Nanobody design against Sphingomonas QueD

The target is the queuosine biosynthesis protein QueD from Sphingomonas.

Target sequence: MRVMVCGSFTATHSCVEGHPHQHEWHVTAWFDALARADARLHRAALDTLLARLDGTTLPADADWNEDIAKQIGLLCNCVKVRVWRQADRLGCEWRPPCSTASS

Starting nanobody, numbered sequentially: EVQLQESGGGLVQAGGSLRLSCAASGRTAWINSMGWFRQAPGKEREFVAEIRLISGETYYADSVKGRFTISRDNAKNTVYLQMNSLKPEDTAVYYCAARLVDDPDYRYWGQGTQVTVSS

Here is the predicted structure of the unmutated complex.
């Protein structure tokens, strides 16, 4: 079963050095879940992360849409993440790379 | 850059308790885990405890399990180590450390705080 959770956060980034900009990111995250209880745990994990990001300045070496989507996906163990900046009509999607290891 | 600042160390009698704090500041967005290591004189630095900041999962070295508790306050970017039933063998410099997601090694370290347990 695959479940979808969404949320948003507002943060500052400096994709062009010396020009900090605040944006709102809309985040959609997909998880593989076996039961409804798993979906609530995944929602809680995403909410925890987005609350940590909200109102902050993101690290300059990882503050582009691609980086943000990747970091969220890794921190929350997502199977897909979409980030979207409505004001700019720009976004991206991230998926974990294919694993060649059995463990 | 991430900065880590420990506090709460000191001198305590055997059987006593101490609470260590580690505050993270700077660009903390992508930290996966924070934890504690310790180093006694003449010994290698050893793992004590770790907490995953998003999930709250905790891990302990066998030598401290049942006596030490790691916890977090995400709003303050702070982790705590509650050390109970302290023994002279727990005497060491305690270091806070942080690991980024997708990094097998702890990348950021505090300066350390001395814990001394007297008989």
């Amino acid at each position: 079963m695959r479940v979808m959770v969404c949320g948003s956060f507002t943060a500052t980034h400096s994709c062009v050095e010396g020009h900090p900009h605040q944006h709102e990111w809309h985040v959609t995250a997909w998880f593989d879940a076996l039961a409804r209880a798993d979906a609530r745990l995944h929602r809680a994990a995403l909410d925890t992360l987005l609350a940590r990001l909200d109102g902050t300045t993101l690290p300059a070496d990882a503050d582009w849409n691609e980086d943000i989507a990747k970091q969220i996906g890794l921190l929350c163990n997502c199977v897909k993440v979409r980030v979207w900046r409505q004001a700019d009509r720009l976004g991206c999607e991230w998926r974990p790379p294919c694993s060649t290891a059995s463990s | 850059e991430v900065q880590l600042q420990e506090s709460g160390g000191g001198l305590v009698q055997a059987g006593g308790s101490l609470r260590l704090s580690c505050a993270a500041s700077g660009r903390t967005a992508w930290i996966n885990s924070m934890g504690w290591f310790r180093q006694a004189p003449g010994k290698e630095r050893e793992f004590v405890a770790e907490i995953r900041l998003i999930s709250g999962e905790t891990y302990y070295a066998d030598s401290v399990k049942g006596r030490f508790t790691i916890s977090r306050d995400n709003a303050k970017n702070t982790v705590y180590l509650q050390m109970n039933s302290l023994k002279p063998e727990d005497t060491a410099v305690y270091y806070c450390a942080a690991r980024l997601v997708d990094d097998p090694d702890y990348r950021y370290w505090g300066q350390g705080t001395q814990v001394t347990v007297s008989s």

All structures and binding outcomes here are model predictions, not laboratory measurements.

Step 1 makes T28->R and I54->A in the binder. T28 in CDR1 grazes target R52, while I54 in CDR2 packs against target A45 and L49. The predicted verdict is strongly detrimental, and the starting design remains the parent sequence. The model cannot place the variant reliably. Alanine may leave that hydrophobic patch uncovered, or the new arginine may repel target R52.

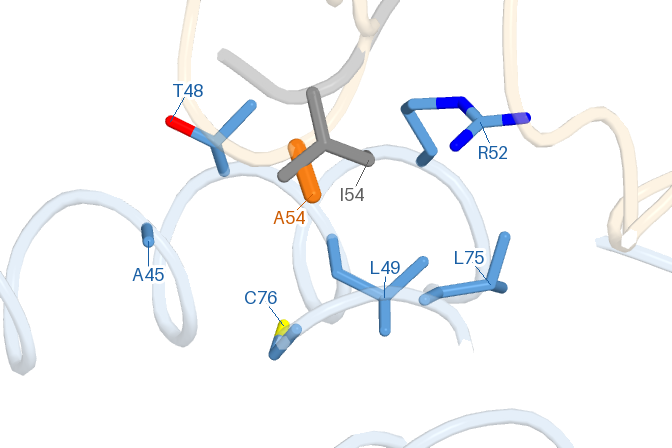
I54->A near target A45, L49 and L75, with the old side chain gray, the new one orange and target residues blue. In every panel, a dashed line is a polar contact in that particular model; the description keeps to bonds found in a majority of the models.

Step 2 tries N32->Y and Y106->E. Binder N32 rests on target L75, and Y106 in CDR3 has no consistent contact. With both included, the binder is expected to fall far short of the parent sequence. No dependable pose emerges. The ring may crowd target L75, though the glutamate could also be responsible.

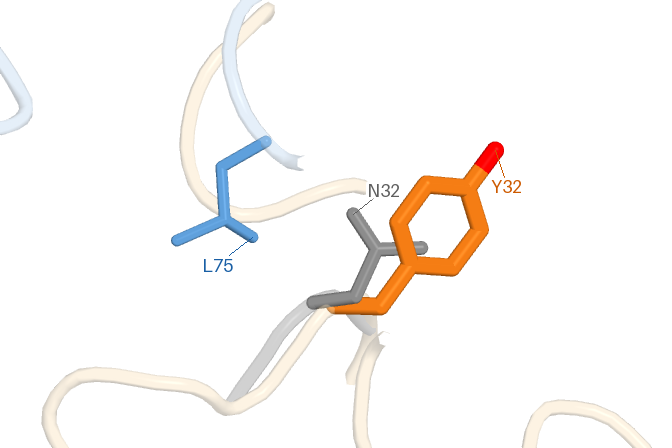
N32->Y beside target L75.

Step 3 is L53->F, at a CDR2 leucine that only brushes target T48 and R52. The predicted hold on the target is looser, with no convincing pose. Such light contacts explain little, but the leucine may help shape its loop.

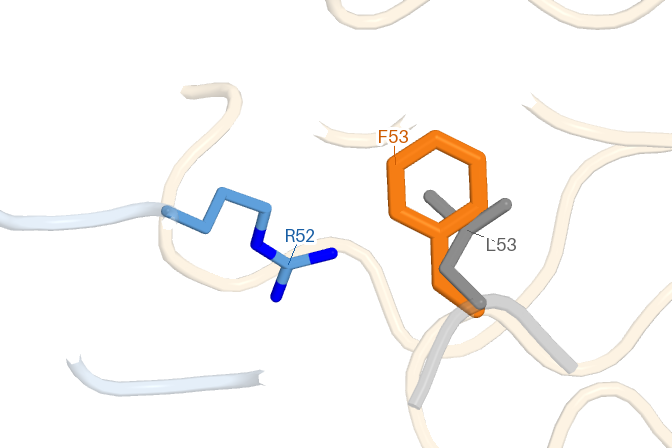
L53->F beside target R52.

Step 4 is A29->F. This CDR1 alanine packs against target P59 and makes a backbone hydrogen bond to target R52. The calculation predicts much weaker binding and leaves the pose uncertain. A phenyl ring probably needs more room than this close approach allows.

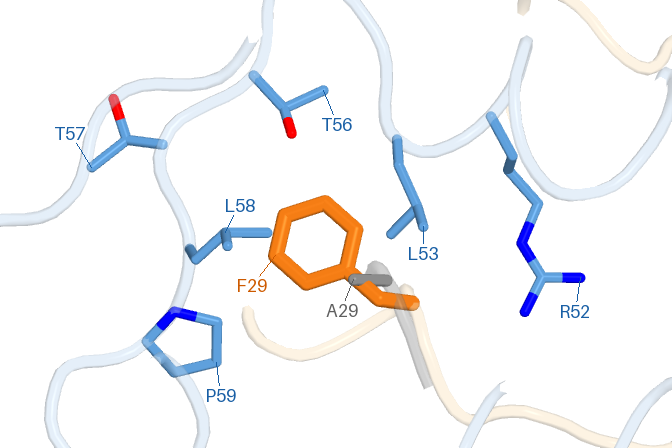
A29->F near target R52, L53 and P59.

Step 5 is N32->K, replacing the binder asparagine that lies against target L75. The modelled complex seems about as tightly bound, and the parent sequence stays. Lysine hardly reaches L75. Target R52 trades its hydrogen bonds to the backbone of binder A29 and I31 for contacts with binder T28, N74 and N77, which may roughly compensate.

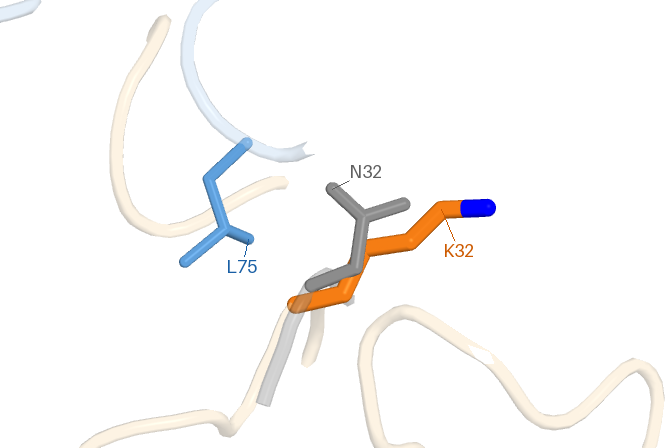
N32->K beside target L75.

Step 6 combines A29->L and L53->Y. Binder A29 touches target R52 and P59, and binder L53 skims T48 and R52. This pair tends to worsen predicted binding and gives no trustworthy pose. Both positions have already fared badly with larger residues, so either could be the cause.

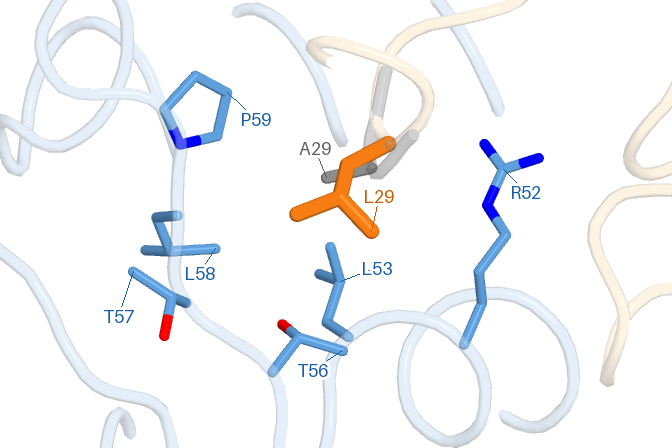
A29->L near target R52, L53 and P59.

Step 7 makes R27->W and I54->W. Binder R27 in CDR1 leans on target P59, and I54 covers A45 and L49. The computed verdict is heavily detrimental. The binder finds no settled placement, perhaps because one or both bulky indoles cannot fit.

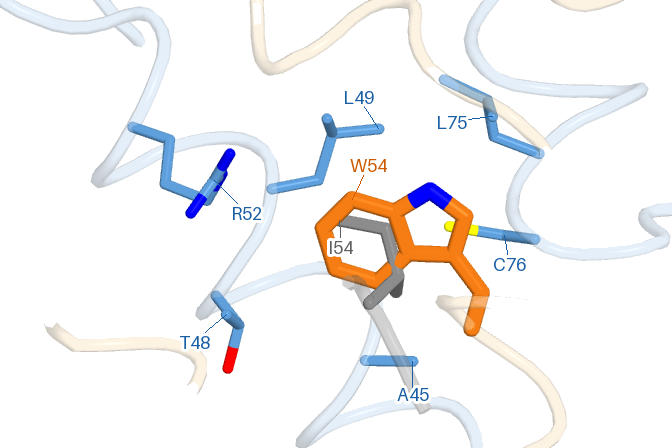
I54->W near target A45, L49 and L75.

Step 8 brings A29->R, L53->I and I54->L. In the parent sequence, A29 meets target R52 and P59, L53 lightly touches T48 and R52, and I54 meets A45 and L49. With all three included, the binder should greatly underperform in the model. The pose is unresolved. A long positive side chain near target R52 is a plausible culprit, but the two subtler swaps cannot be cleared.

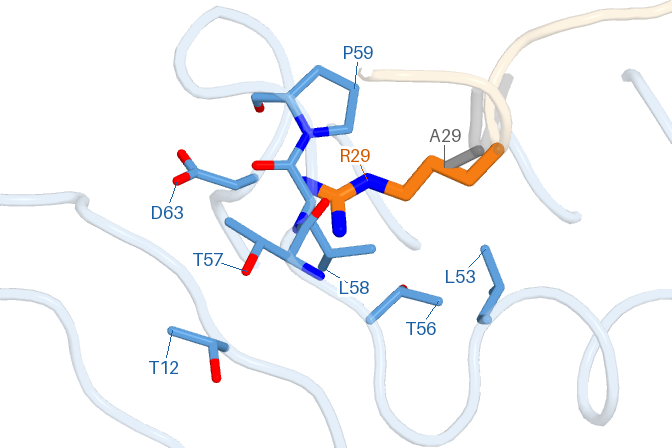
A29->R laid onto the parent's pose, near target L53, L58 and P59.

Step 9 tries R27->M, I54->Q and D102->Y. Binder R27 contacts target P59, I54 contacts A45 and L49, and D102 in CDR3 grazes K70 and L74. The predicted grip is far looser, without a reliable pose. A polar amide may suit the hydrophobic patch poorly, although two charges disappear at the same time.

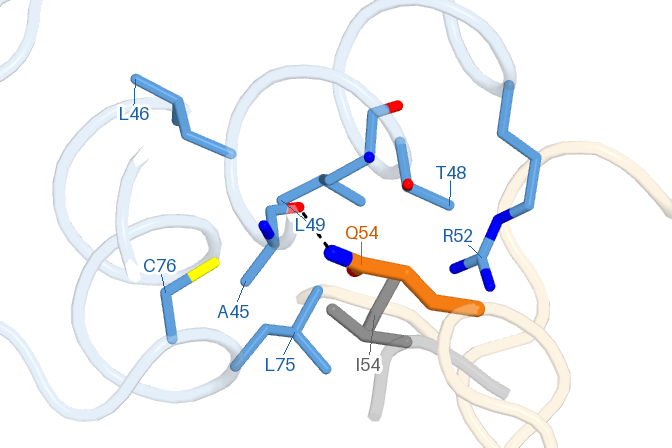
I54->Q near target A45, L49 and L75.

Step 10 pairs N32->D with I54->Y. Binder N32 sits on target L75, and I54 on A45 and L49. The calculation predicts stronger binding, and this becomes the parent sequence. D32 keeps the L75 contact, while Y54 spreads across target A45, T48, L49, R52, L75 and C76 and hydrogen bonds to R52. Binder R52 gains a hydrogen bond to the backbone of target L74, although A29 and W30 each lose a hydrogen bond. The wider coverage may explain the gain, but the aspartate could contribute too.

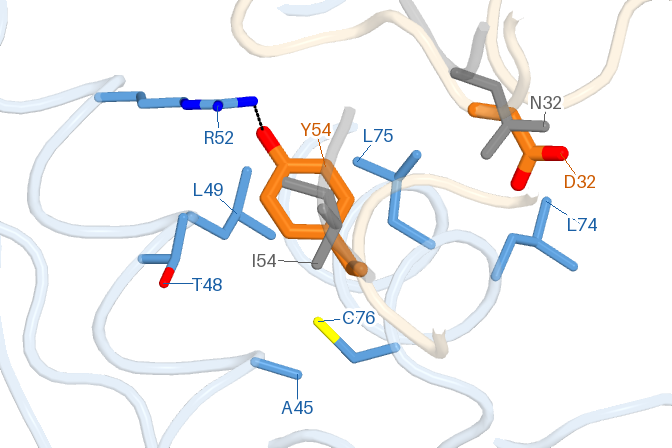
I54->Y and N32->D near target A45, T48, L49, R52 and L75.

Step 11 makes A29->T, W30->Y and Y54->D. Binder A29 now packs on target R52 and L53, W30 spans L53, P59, Q71 and L75, and Y54 covers the patch around L49. The modelled complex seems far more loosely bound, and its geometry is uncertain. Shrinking one aromatic anchor and turning another into a charge probably sacrifices much hydrophobic packing, though no single change can be blamed.

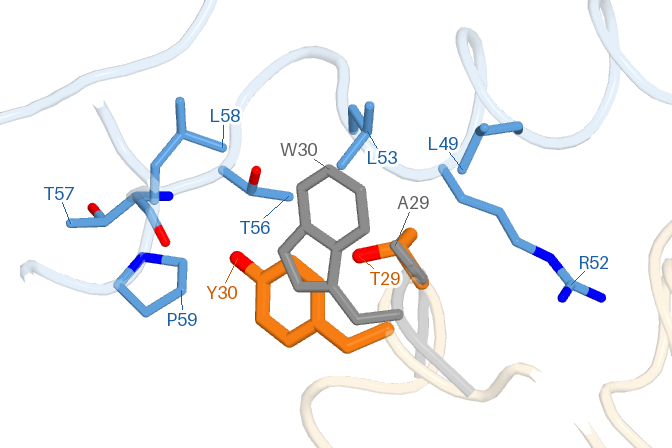
W30->Y and A29->T laid onto the parent's pose, near target R52, L53 and P59.

Step 12 is R52->H in the binder's CDR2. This arginine hydrogen bonds to target N77 and to the backbone of target L74 and L75. The change sharply worsens predicted binding and leaves no credible pose. Those residues lie at the end of a helix, where free carbonyls welcome a positive donor. Histidine, shorter and mostly neutral, probably cannot bridge them.

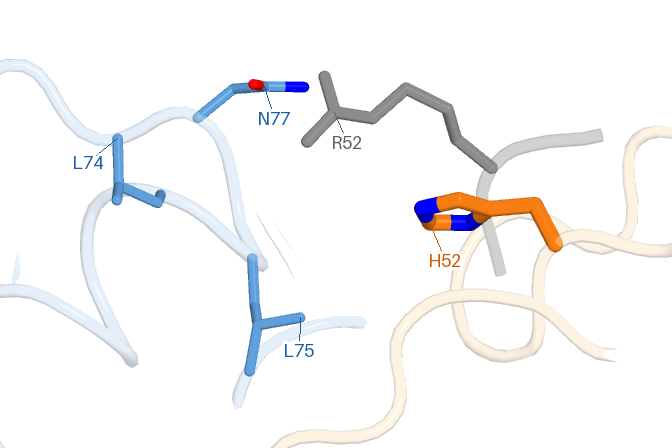
Binder R52->H near target L74, L75 and N77.

Step 13 is S55->V, at a CDR2 serine that just reaches target N77. The predicted verdict is beneficial, and valine joins the parent sequence. It packs against target C76 and N77, while binder A29 slips off target L53. A compact nonpolar side chain seems to fill space that serine leaves open.

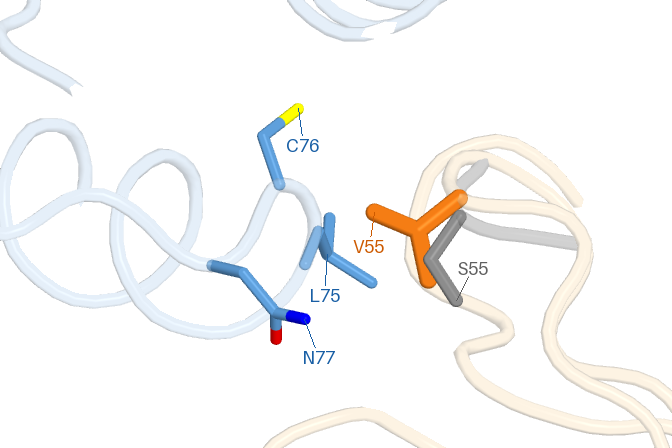
S55->V near target L75, C76 and N77.

Step 14 tries Y54->I and Y106->K. Binder Y54 packs on target T48, L49, R52 and L75 and hydrogen bonds to R52, while Y106 has no lasting contact. With this pair, the binder is predicted to trail the parent sequence. I54 reaches A45, L49 and L75 but loses T48 and R52, and K106 makes no steady contact. Binder D102 also loses a salt bridge to target K70. Reduced coverage at 54 may matter, though an indirect effect of the lysine is possible.

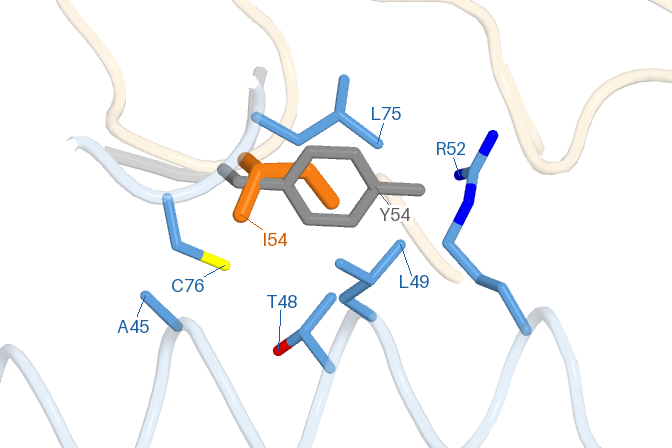
Y54->I near target A45, T48, L49, R52 and L75.

Step 15 combines I31->L with Y54->I and Y106->K. Binder I31 in CDR1 grazes target L75, Y54 covers the patch around L49 and R52, and Y106 has no stable partner. The predicted hold is tighter, and all three enter the parent sequence. Binder T28, A29 and L31 now make backbone hydrogen bonds to target R52. I54 packs on A45, T48, L49, R52 and L75, and K106 still lacks a contact. Only I31->L separates this from step 14, so it earns the credit in this background. Leucine, which branches farther from the backbone, may let CDR1 settle around the target's arginine.

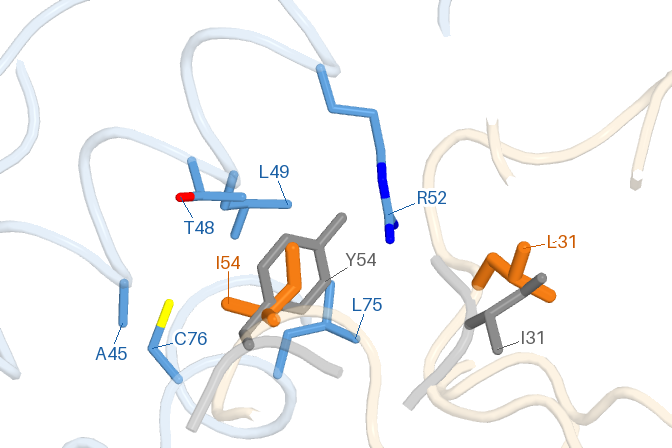
Y54->I and I31->L near target A45, T48, L49, R52 and L75.

Step 16 makes L53->D, V101->E and D102->G. Binder L53 skims target R52, V101 in CDR3 packs on Q71, L74 and L75, and D102 touches Q71 near the like-charged target D61. The calculation predicts a steep loss of binding, with no clear pose. Pressing glutamate against two leucines probably costs more than removing the repulsion could return, and the other changes may also unsettle their loops.

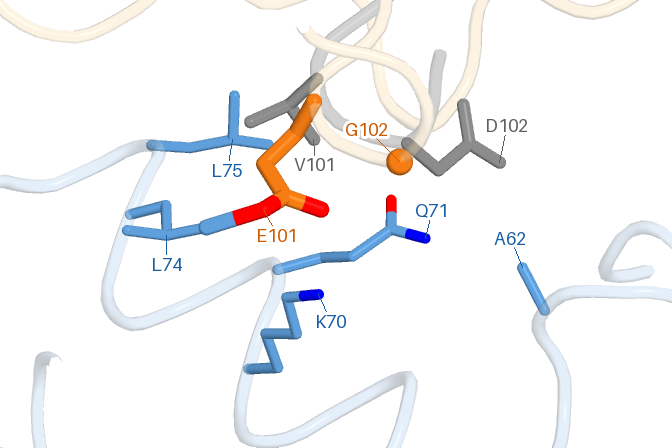
V101->E and D102->G near target Q71, L74 and L75.

Step 17 is L53->G, removing a binder side chain that scarcely meets target R52. The modelled complex seems much more loosely bound and has no well-defined pose. The lost contact is too slight to explain this. As with phenylalanine, the likelier problem is disturbing the loop that presents binder R52 and I54.

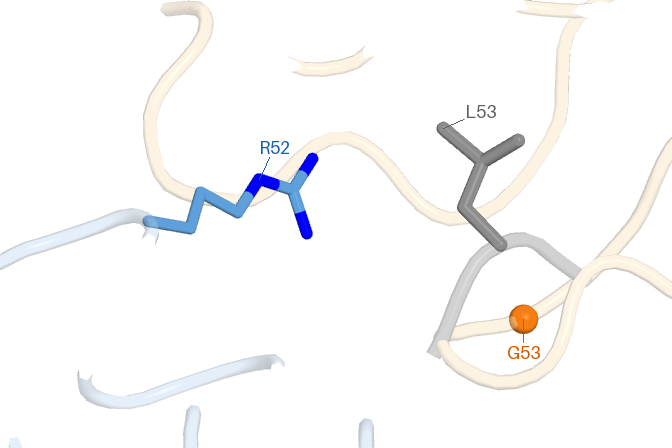
L53->G beside target R52.

Step 18 tries R27->N and V55->P. Binder R27 packs on target P59 and forms a salt bridge with D61, while V55 rests on C76. Together they greatly worsen predicted binding. N27 has no steady contact, and P55 only brushes target L75 and N77. Binder I54 loses T48 and L75, and binder E57 loses its hydrogen bond to target N77. Both the missing salt bridge and a proline distorting CDR2 could contribute.

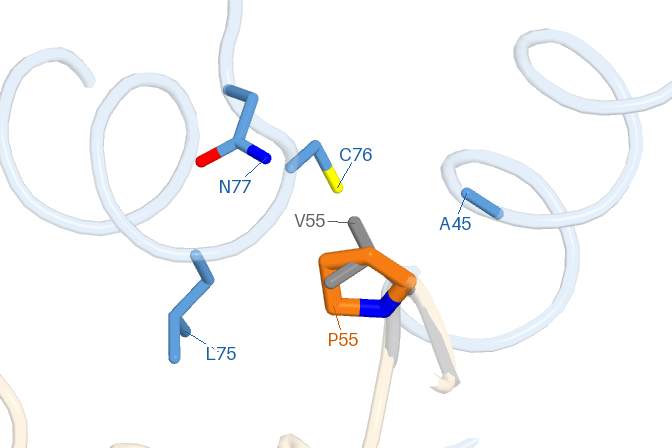
V55->P near target L75, C76 and N77.

Step 19 pairs A29->Y with E57->P. Binder A29 contacts target R52 and P59, and E57 in CDR2 hydrogen bonds to target N77. The computed verdict is strongly detrimental. Y29 keeps the backbone bond and packs on target L53 and L58, but binder W30 loses P59 and its hydrogen bond to the A62 backbone. P57 has no stable contact. The ring may displace the tryptophan, while proline gives up a polar link.

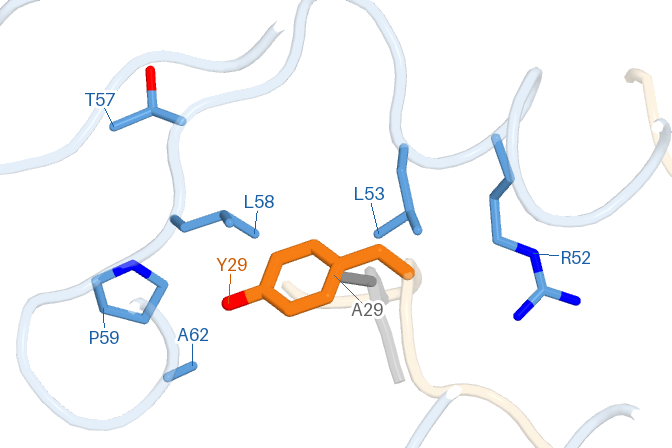
A29->Y near target R52, L53, L58 and P59.

The best design overall is the one from step 15, predicted to bind far better than the start, with a confidently modelled interface. It carries I31->L, N32->D, S55->V and Y106->K, with isoleucine back at 54.

Final sequence: EVQLQESGGGLVQAGGSLRLSCAASGRTAWLDSMGWFRQAPGKEREFVAEIRLIVGETYYADSVKGRFTISRDNAKNTVYLQMNSLKPEDTAVYYCAARLVDDPDKRYWGQGTQVTVSS

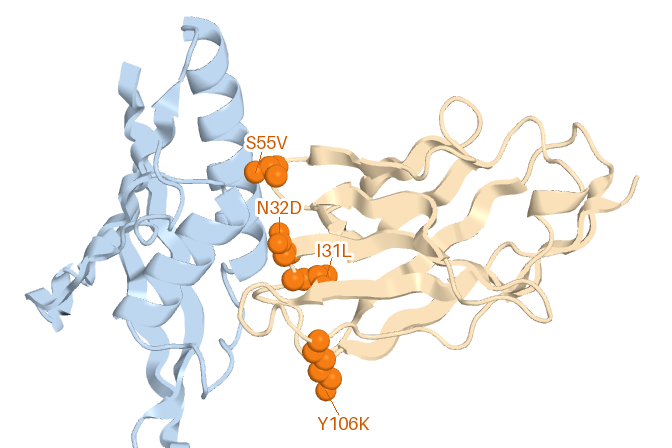
The whole final complex, with the target pale blue, the binder pale orange and side chains that differ from the start as orange spheres.

For this target, the predictions favor hydrophobic packing edged with well-placed polar contacts. Binder W30 spans target L53, P59, I68, Q71 and L75, and V101 lies on Q71, L74 and L75. Position 54 covers the patch around target A45 and L49 with tyrosine or, best alongside L31, isoleucine. A compact valine at 55 meets target C76.

Among polar contacts, the predictions favor binder R52 bonding to the helix end at target L74 and L75, R27 pairing with target D61, and E57 reaching target N77. They also favor a CDR1 backbone free to engage target R52, with small alanine at 29 and leucine at 31. Leucine is preferred at binder 53 despite its slight contact, while 32 accepts asparagine, aspartate or lysine.

The clearest things to avoid are a bulky ring at binder 29, histidine at 52, and glycine or phenylalanine at 53. Charges at 54 or 101 and prolines in CDR2 also look unfavorable in the predictions, though they appear only alongside other changes.